Client: The target is a putative acetyltransferase from Gammaproteobacteria: MSPIREAVKSDLNGIVETSRSLGYPMREITDVENDLAELIRSERDRLWVFTVDAAVVGWLHAYVSIRAASTAFVEICGLAVHPEHQRQGIGSALASHASDWSAEKGLKLRVRCSSVREDTHELYRKQGFSTVKTQLVFDKNL

The starting minibinder is: SKEAELEVAMAVLRAYMENLARLMRRAAETKDPKRKEYLLEAIKEAQETIARFLKEVEEKLKQ

The predicted pose of the binder on its target:
């Protein structure tokens, strides 16, 4: 039985606890619950969890990015492993699972990484990713 | 604990093996030569990842 599976609604608390390892801001739990339900229903998103003894200790979120003018690709937009379980291969296993999903679709796999997450950069390089460009991100807070 | 660490290692190994098995099934099923070539390369990469992981586990067991 694989420890990697698609997330279900009852994974909410495990996903939230694991996410704290990345410094994600605290959010209202009802907002997180609603977003999780949307991700689970989405045909273009996949949210996978890694479990040990039924406890969620890691997750990865990927989606199919459909573009108006260029070839679609799968994008990893979030990866978290609980601090107590880091550096044991869980992140690499989740990334490999996403690569498998991308290969199934015949799409290239892309990830965007914060410059402050050096451990995440090392993980992706070991998985065969290479840097292709740098971009500025602009927010408009309203 | 040492037992908890081994349990995680076995779980990670199961995940890698399931990924490899899925890649192999898709490579056997696909008829597109470019997709098959890509999947065969992914299979080689998955095998190397498993080998590296098993070596890491062996090193930890020696400690």

Consultant: Every structure and change in binding discussed here is a computed prediction, not a measurement.

Client: What does V12Y do to the binder?

Consultant: Val12, in the binder's first helix, rests against the target's Phe50, Gly89 and Ile90. With tyrosine, the candidate ranks far worse than the parent sequence and has no reliable pose. A rigid ring probably needs more room than this patch offers.

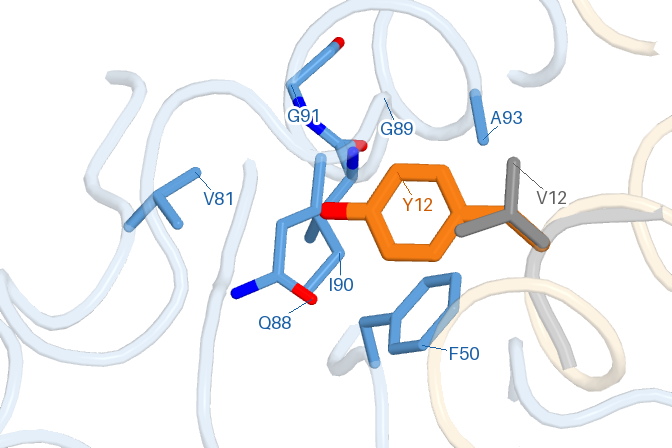
V12Y overlaid on the parent pose near the target's Phe50, Gly89 and Ile90, with the old side chain gray, the new one orange and target residues blue. Dashes in these pictures mark polar contacts in a single prediction; only those that persist from model to model count as bonds in the text.

Client: How about A11F, Y38I and L39K?

Consultant: Ala11 contacts the target's Pro3 and Phe50. In the second helix, Tyr38 leans on target Ala103, which Leu39 only grazes. This combination ranks worse. Its placement is uncertain, so no single change can be blamed.

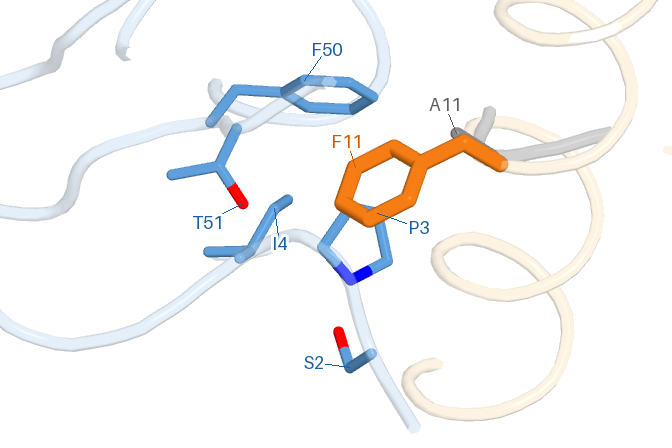
A11F overlaid on the parent pose beside target Pro3 and Phe50.

Client: And V12M, L23K and R35Q?

Consultant: Val12 occupies the target's Phe50 patch, Leu23 touches target Asp100, and Arg35 hydrogen-bonds to the backbone of target Glu104. The ranking is essentially unchanged, so the parent sequence stays. Met12 keeps valine's contacts and reaches target Ala93, suggesting that a flexible chain fits. Lys23 forms a salt bridge with Asp100, but the backbone bond and some nearby packing disappear, perhaps cancelling any gain.

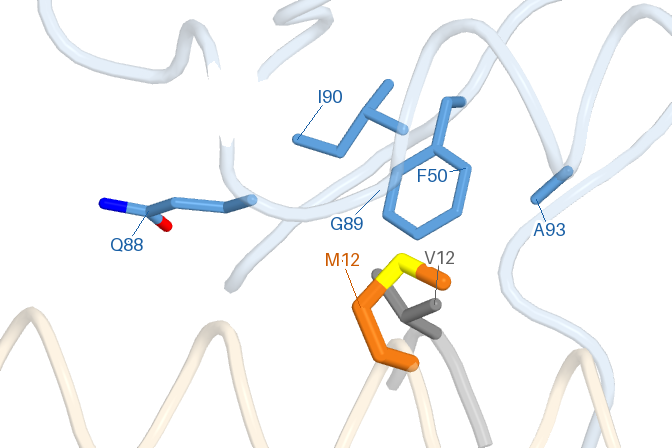
V12M among the target's Phe50, Gly89, Ile90 and Ala93.

Client: What happens with A15T?

Consultant: Ala15 nestles against the target's Pro3 and Ile4. Threonine ranks far worse, with no dependable pose. The likely problem is adding a branch and a polar hydroxyl to a close, nonpolar contact.

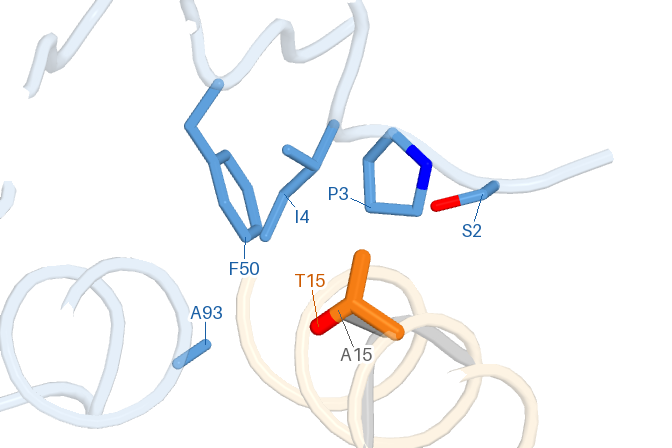
A15T overlaid on the parent pose by target Pro3 and Ile4.

Client: What about A11L with Y38F?

Consultant: Ala11 meets the target's Pro3 and Phe50, while Tyr38 meets its Ala103. The pair ranks worse and cannot be placed confidently. Both replacements are nonpolar, as their partners are, and the contacts offer no explanation.

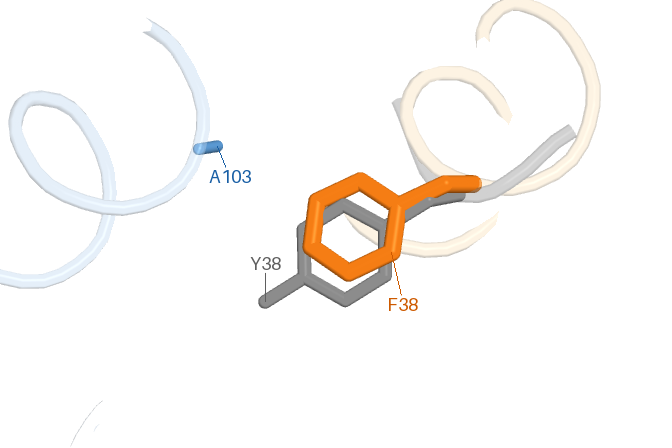
Y38F overlaid on the parent pose next to target Ala103.

Client: Suppose we combine A11P, R22E and R26Q?

Consultant: Ala11 lies on the target's Pro3 and Phe50. Both arginines form salt bridges with target Asp100; Arg22 also hydrogen-bonds to its His97, and Arg26 pairs with its Glu104. The result ranks far worse, without a trustworthy pose. Proline may distort the helix, while the other changes strip positive charge from beside an acidic patch and put a negative one there. Either could be enough.

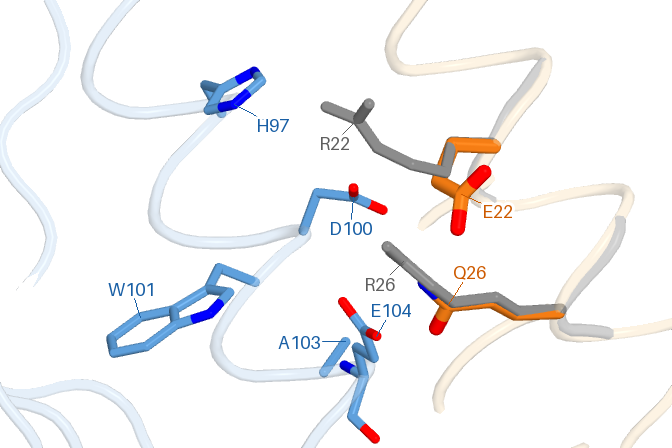
R22E and R26Q overlaid on the parent pose near target His97, Asp100 and Glu104.

Client: How does E5S with V12Y fare?

Consultant: Glu5 only brushes the target's Gln88, whereas Val12 sits on its Phe50, Gly89 and Ile90. This candidate ranks far worse and finds no convincing pose. Tyrosine alone did the same, making it the probable cause.

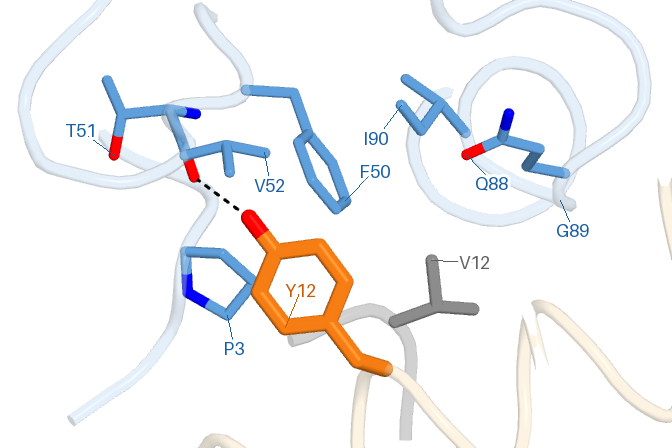
V12Y beside the target's Phe50, Gly89 and Ile90.

Client: And V8F, A11S, A15H and N19Q?

Consultant: These run along the first helix: Val8 touches the target's Val52, Gln88 and Ile90, Ala11 its Pro3 and Phe50, Ala15 its Pro3 and Ile4, and Asn19 its Ser96. Together they rank far worse, leaving the pose unresolved. Rings at 8 and 15 may crowd the interface, though neither is isolated here.

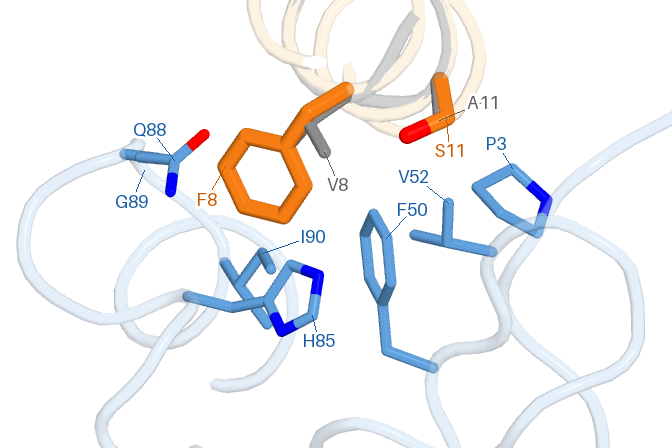
V8F and A11S overlaid on the parent pose near target Pro3, Phe50, Val52 and Ile90.

Client: What does R14D do?

Consultant: Arg14 hydrogen-bonds to the backbone of the target's Met1. Aspartate ranks about level with the parent sequence and is not kept. It barely reaches Met1 and target Pro3, so the original bond seems dispensable.

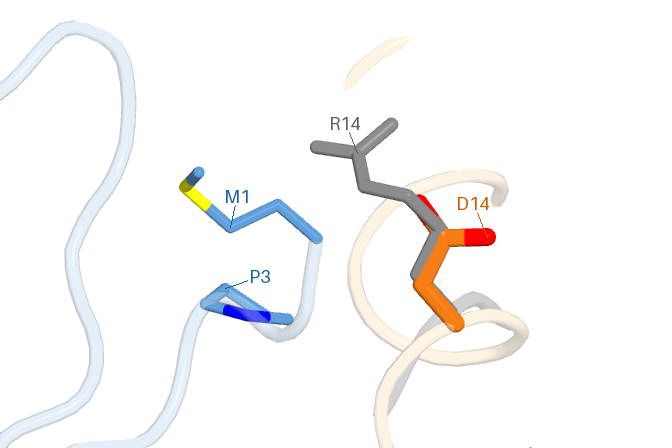
R14D next to target Met1 and Pro3.

Client: And E7K?

Consultant: Glu7, in the first helix, has no consistent contact with the target. Lysine ranks better, and this becomes the parent sequence. Lys7 forms a salt bridge with Asp53 in a target loop, so the charge reversal probably turns a mild repulsion into an attraction.

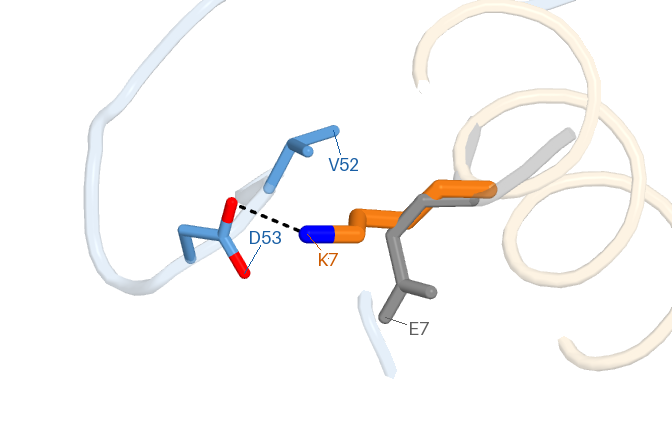
E7K near target Val52 and Asp53.

Client: What about A15V, E18M and N19Y?

Consultant: Ala15 contacts the target's Pro3 and Ile4, Glu18 hydrogen-bonds to its Ser2, and Asn19 now lies against its Asp100. The candidate ranks worse. Val15 adds contact with target Ala93 and Tyr19 with target Ser96, but Met18 cannot keep the Ser2 bond. The binder's Arg22 and Arg35 lose hydrogen bonds too, and the extra packing apparently fails to compensate.

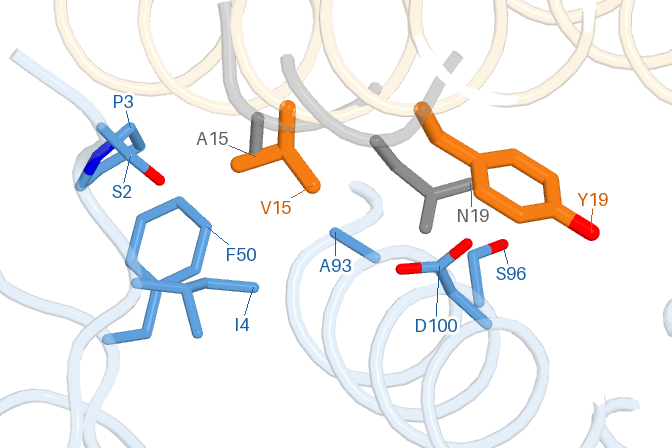
A15V and N19Y among target Pro3, Ile4, Ala93, Ser96 and Asp100.

Client: How do V12W and A15V do together?

Consultant: Val12 fits against the target's Phe50, Gly89 and Ile90, and Ala15 against its Pro3 and Ile4. They rank far worse, and no clear pose emerges. Val15 allowed a pose in the previous candidate, so suspicion falls mainly on tryptophan, which is even bulkier than tyrosine.

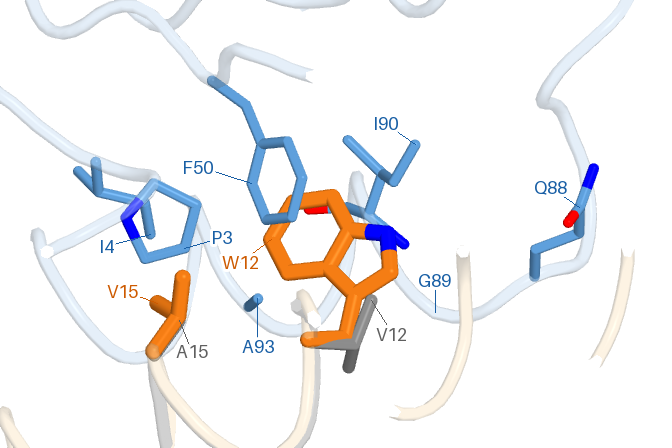
V12W and A15V overlaid on the parent pose by target Pro3, Ile4, Phe50 and Ile90.

Client: And R14Q with Y16H?

Consultant: Arg14 bonds to the target's Met1 backbone and touches its Pro3; Tyr16 covers Ser92, Ala93 and Ser96 on a target helix. The pair ranks better and is carried forward. Gln14 preserves arginine's contacts, while His16 keeps only Ala93. The smaller ring may let the binder settle differently, since its Phe53 now reaches target Gly89, but credit cannot be divided.

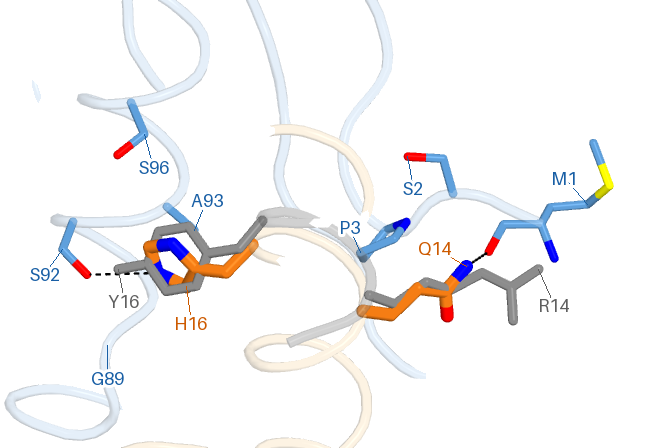
R14Q and Y16H near target Met1, Pro3, Ser92, Ala93 and Ser96.

Client: What comes of E5M and A42Q?

Consultant: Glu5 skims the target's Gln88, and Ala42, in the second helix, makes no lasting target contact. This candidate ranks better, giving a new parent sequence. Neither replacement gains a contact. Elsewhere, the binder's Arg52 and Lys60 bond to the backbones of target Lys126 and Arg87, respectively, so any benefit looks indirect.

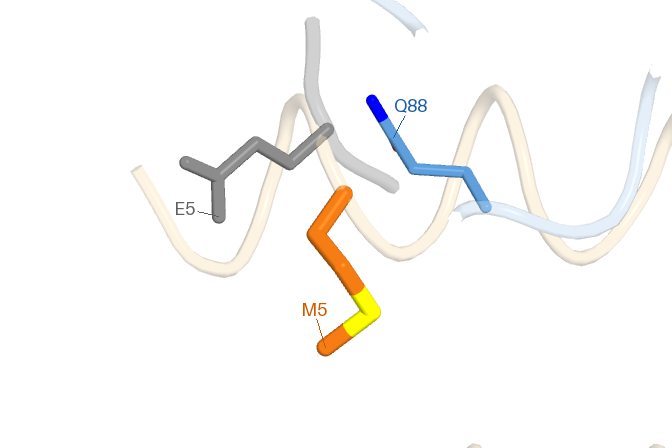
E5M beside target Gln88.

Client: What about E18R?

Consultant: Glu18 both touches and hydrogen-bonds to the target's Ser2. With arginine the design ranks worse. The touch remains but the bond goes, as with methionine, suggesting that this spot prefers a hydrogen-bond acceptor.

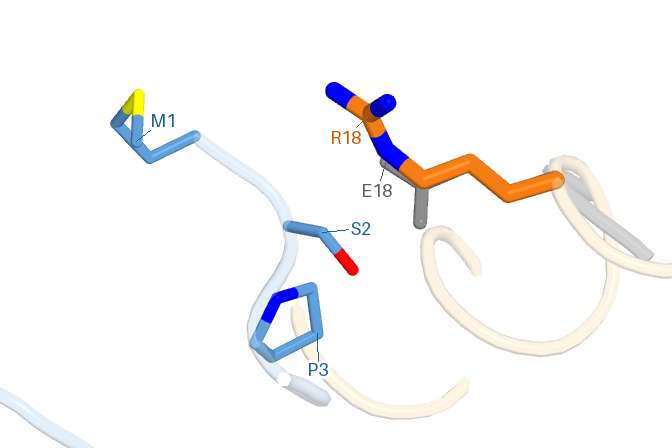
E18R by target Met1, Ser2 and Pro3.

Client: And K7R, Q14E, E18S and L23V?

Consultant: Lys7 pairs with the target's Asp53 and touches its Val52. Gln14 and Glu18 bond to its Met1 and Ser2, and Leu23 now just grazes its Asp100. The set ranks worse. Arg7 keeps the salt bridge with less packing, Glu14 keeps its bond, and Val23 stays marginal. Ser18 hardly reaches Ser2, so that lost bond is again a plausible contributor.

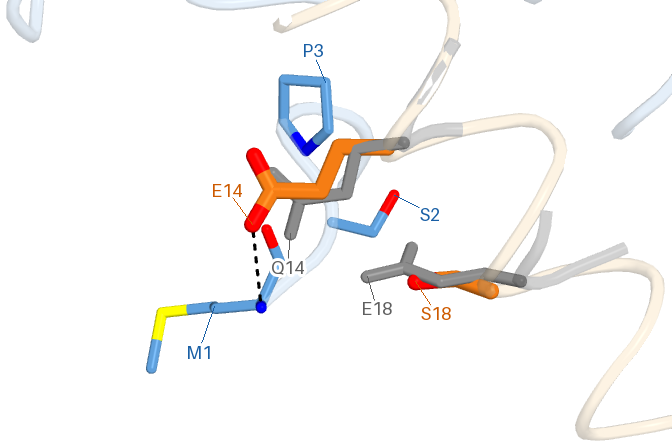
Q14E and E18S alongside target Met1, Ser2 and Pro3.

Client: How about N19V, R35Y and Y38F?

Consultant: Asn19 rests on the target's Asp100. Tyr38 contacts its Ala103, which Arg35 now scarcely touches. The ranking is better, and all three changes are kept. Val19 and Phe38 maintain the packing, while Tyr35 hydrogen-bonds to the Ala103 backbone. That bond may help, as may valine's nonpolar surface, but neither is tested alone.

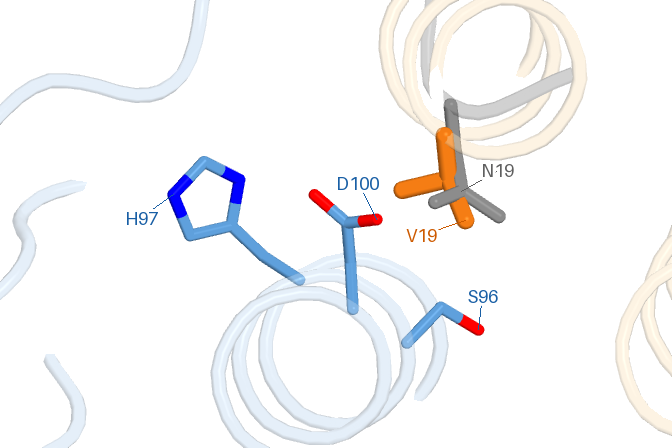
N19V near target Ser96, His97 and Asp100.

Client: And A11L, E45L, T49I and K60R?

Consultant: Ala11 touches the target's Pro3 and Phe50. In the second helix, Glu45 and Thr49 only brush the area around target Gln127, and Lys60 bonds to the target's Arg87 backbone. This candidate ranks better and replaces the parent sequence. Leu11 extends to target Val52, Leu45 lies against target Gln127 and Gly128, Ile49 meets Gln127, and Arg60 retains the bond. Broader nonpolar packing is the likely gain. A11L and Y38F ranked worse as a pair earlier, so their effect appears to depend on the surrounding sequence.

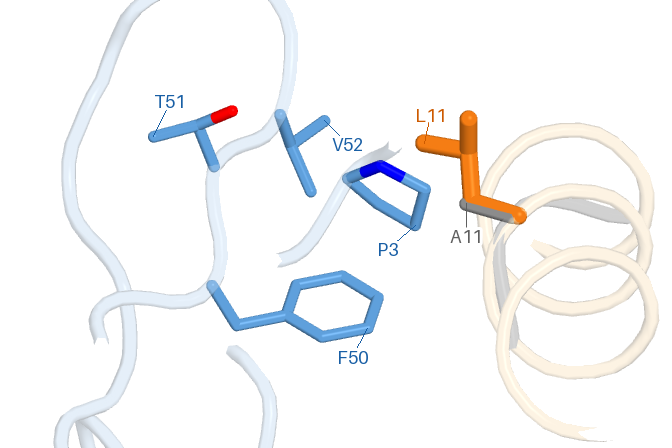
A11L against target Pro3, Phe50 and Val52.

Client: Which design comes out best overall?

Consultant: That last candidate, which ranks far better than the start and has a confidently predicted interface: SKEAMLKVAMLVLQAHMEVLARLMRRAAETKDPKYKEFLLEQIKLAQEIIARFLKEVEERLKQ

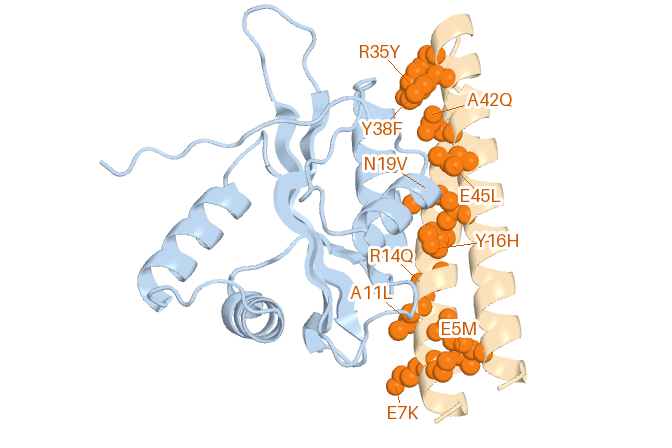
The final complex, with the target pale blue, the binder pale orange and side chains that differ from the start as orange spheres.

Client: What does this target want from a binder?

Consultant: The predictions favor a first helix with a close-fitting nonpolar face. Val8, Leu11 and Val12 cover the target's Pro3, Phe50, Val52 and Ile90, with little Ala15 against its Ile4. Farther along, His16 and Val19 meet the target helix around Ser96.

Around that core, they favor positive side chains facing the target's acids: Lys7 at Asp53, and Arg22 and Arg26 at Asp100. Position 18 does best with glutamate bonding to target Ser2, while 14 is more forgiving.

On the second helix, the favored design places Phe38, Leu45 and Ile49 against the target's Ala103, Gln127 and Gly128, with Tyr35, Arg52 and Arg60 bonding to the target's backbone. Those substitutions came in groups, so their individual value is less certain.

The predictions argue against large rings at 12, enlarging Ala15 and giving up the Ser2 bond. With less direct evidence, they also discourage proline within the first helix and removing the positive charges facing the target's Asp100.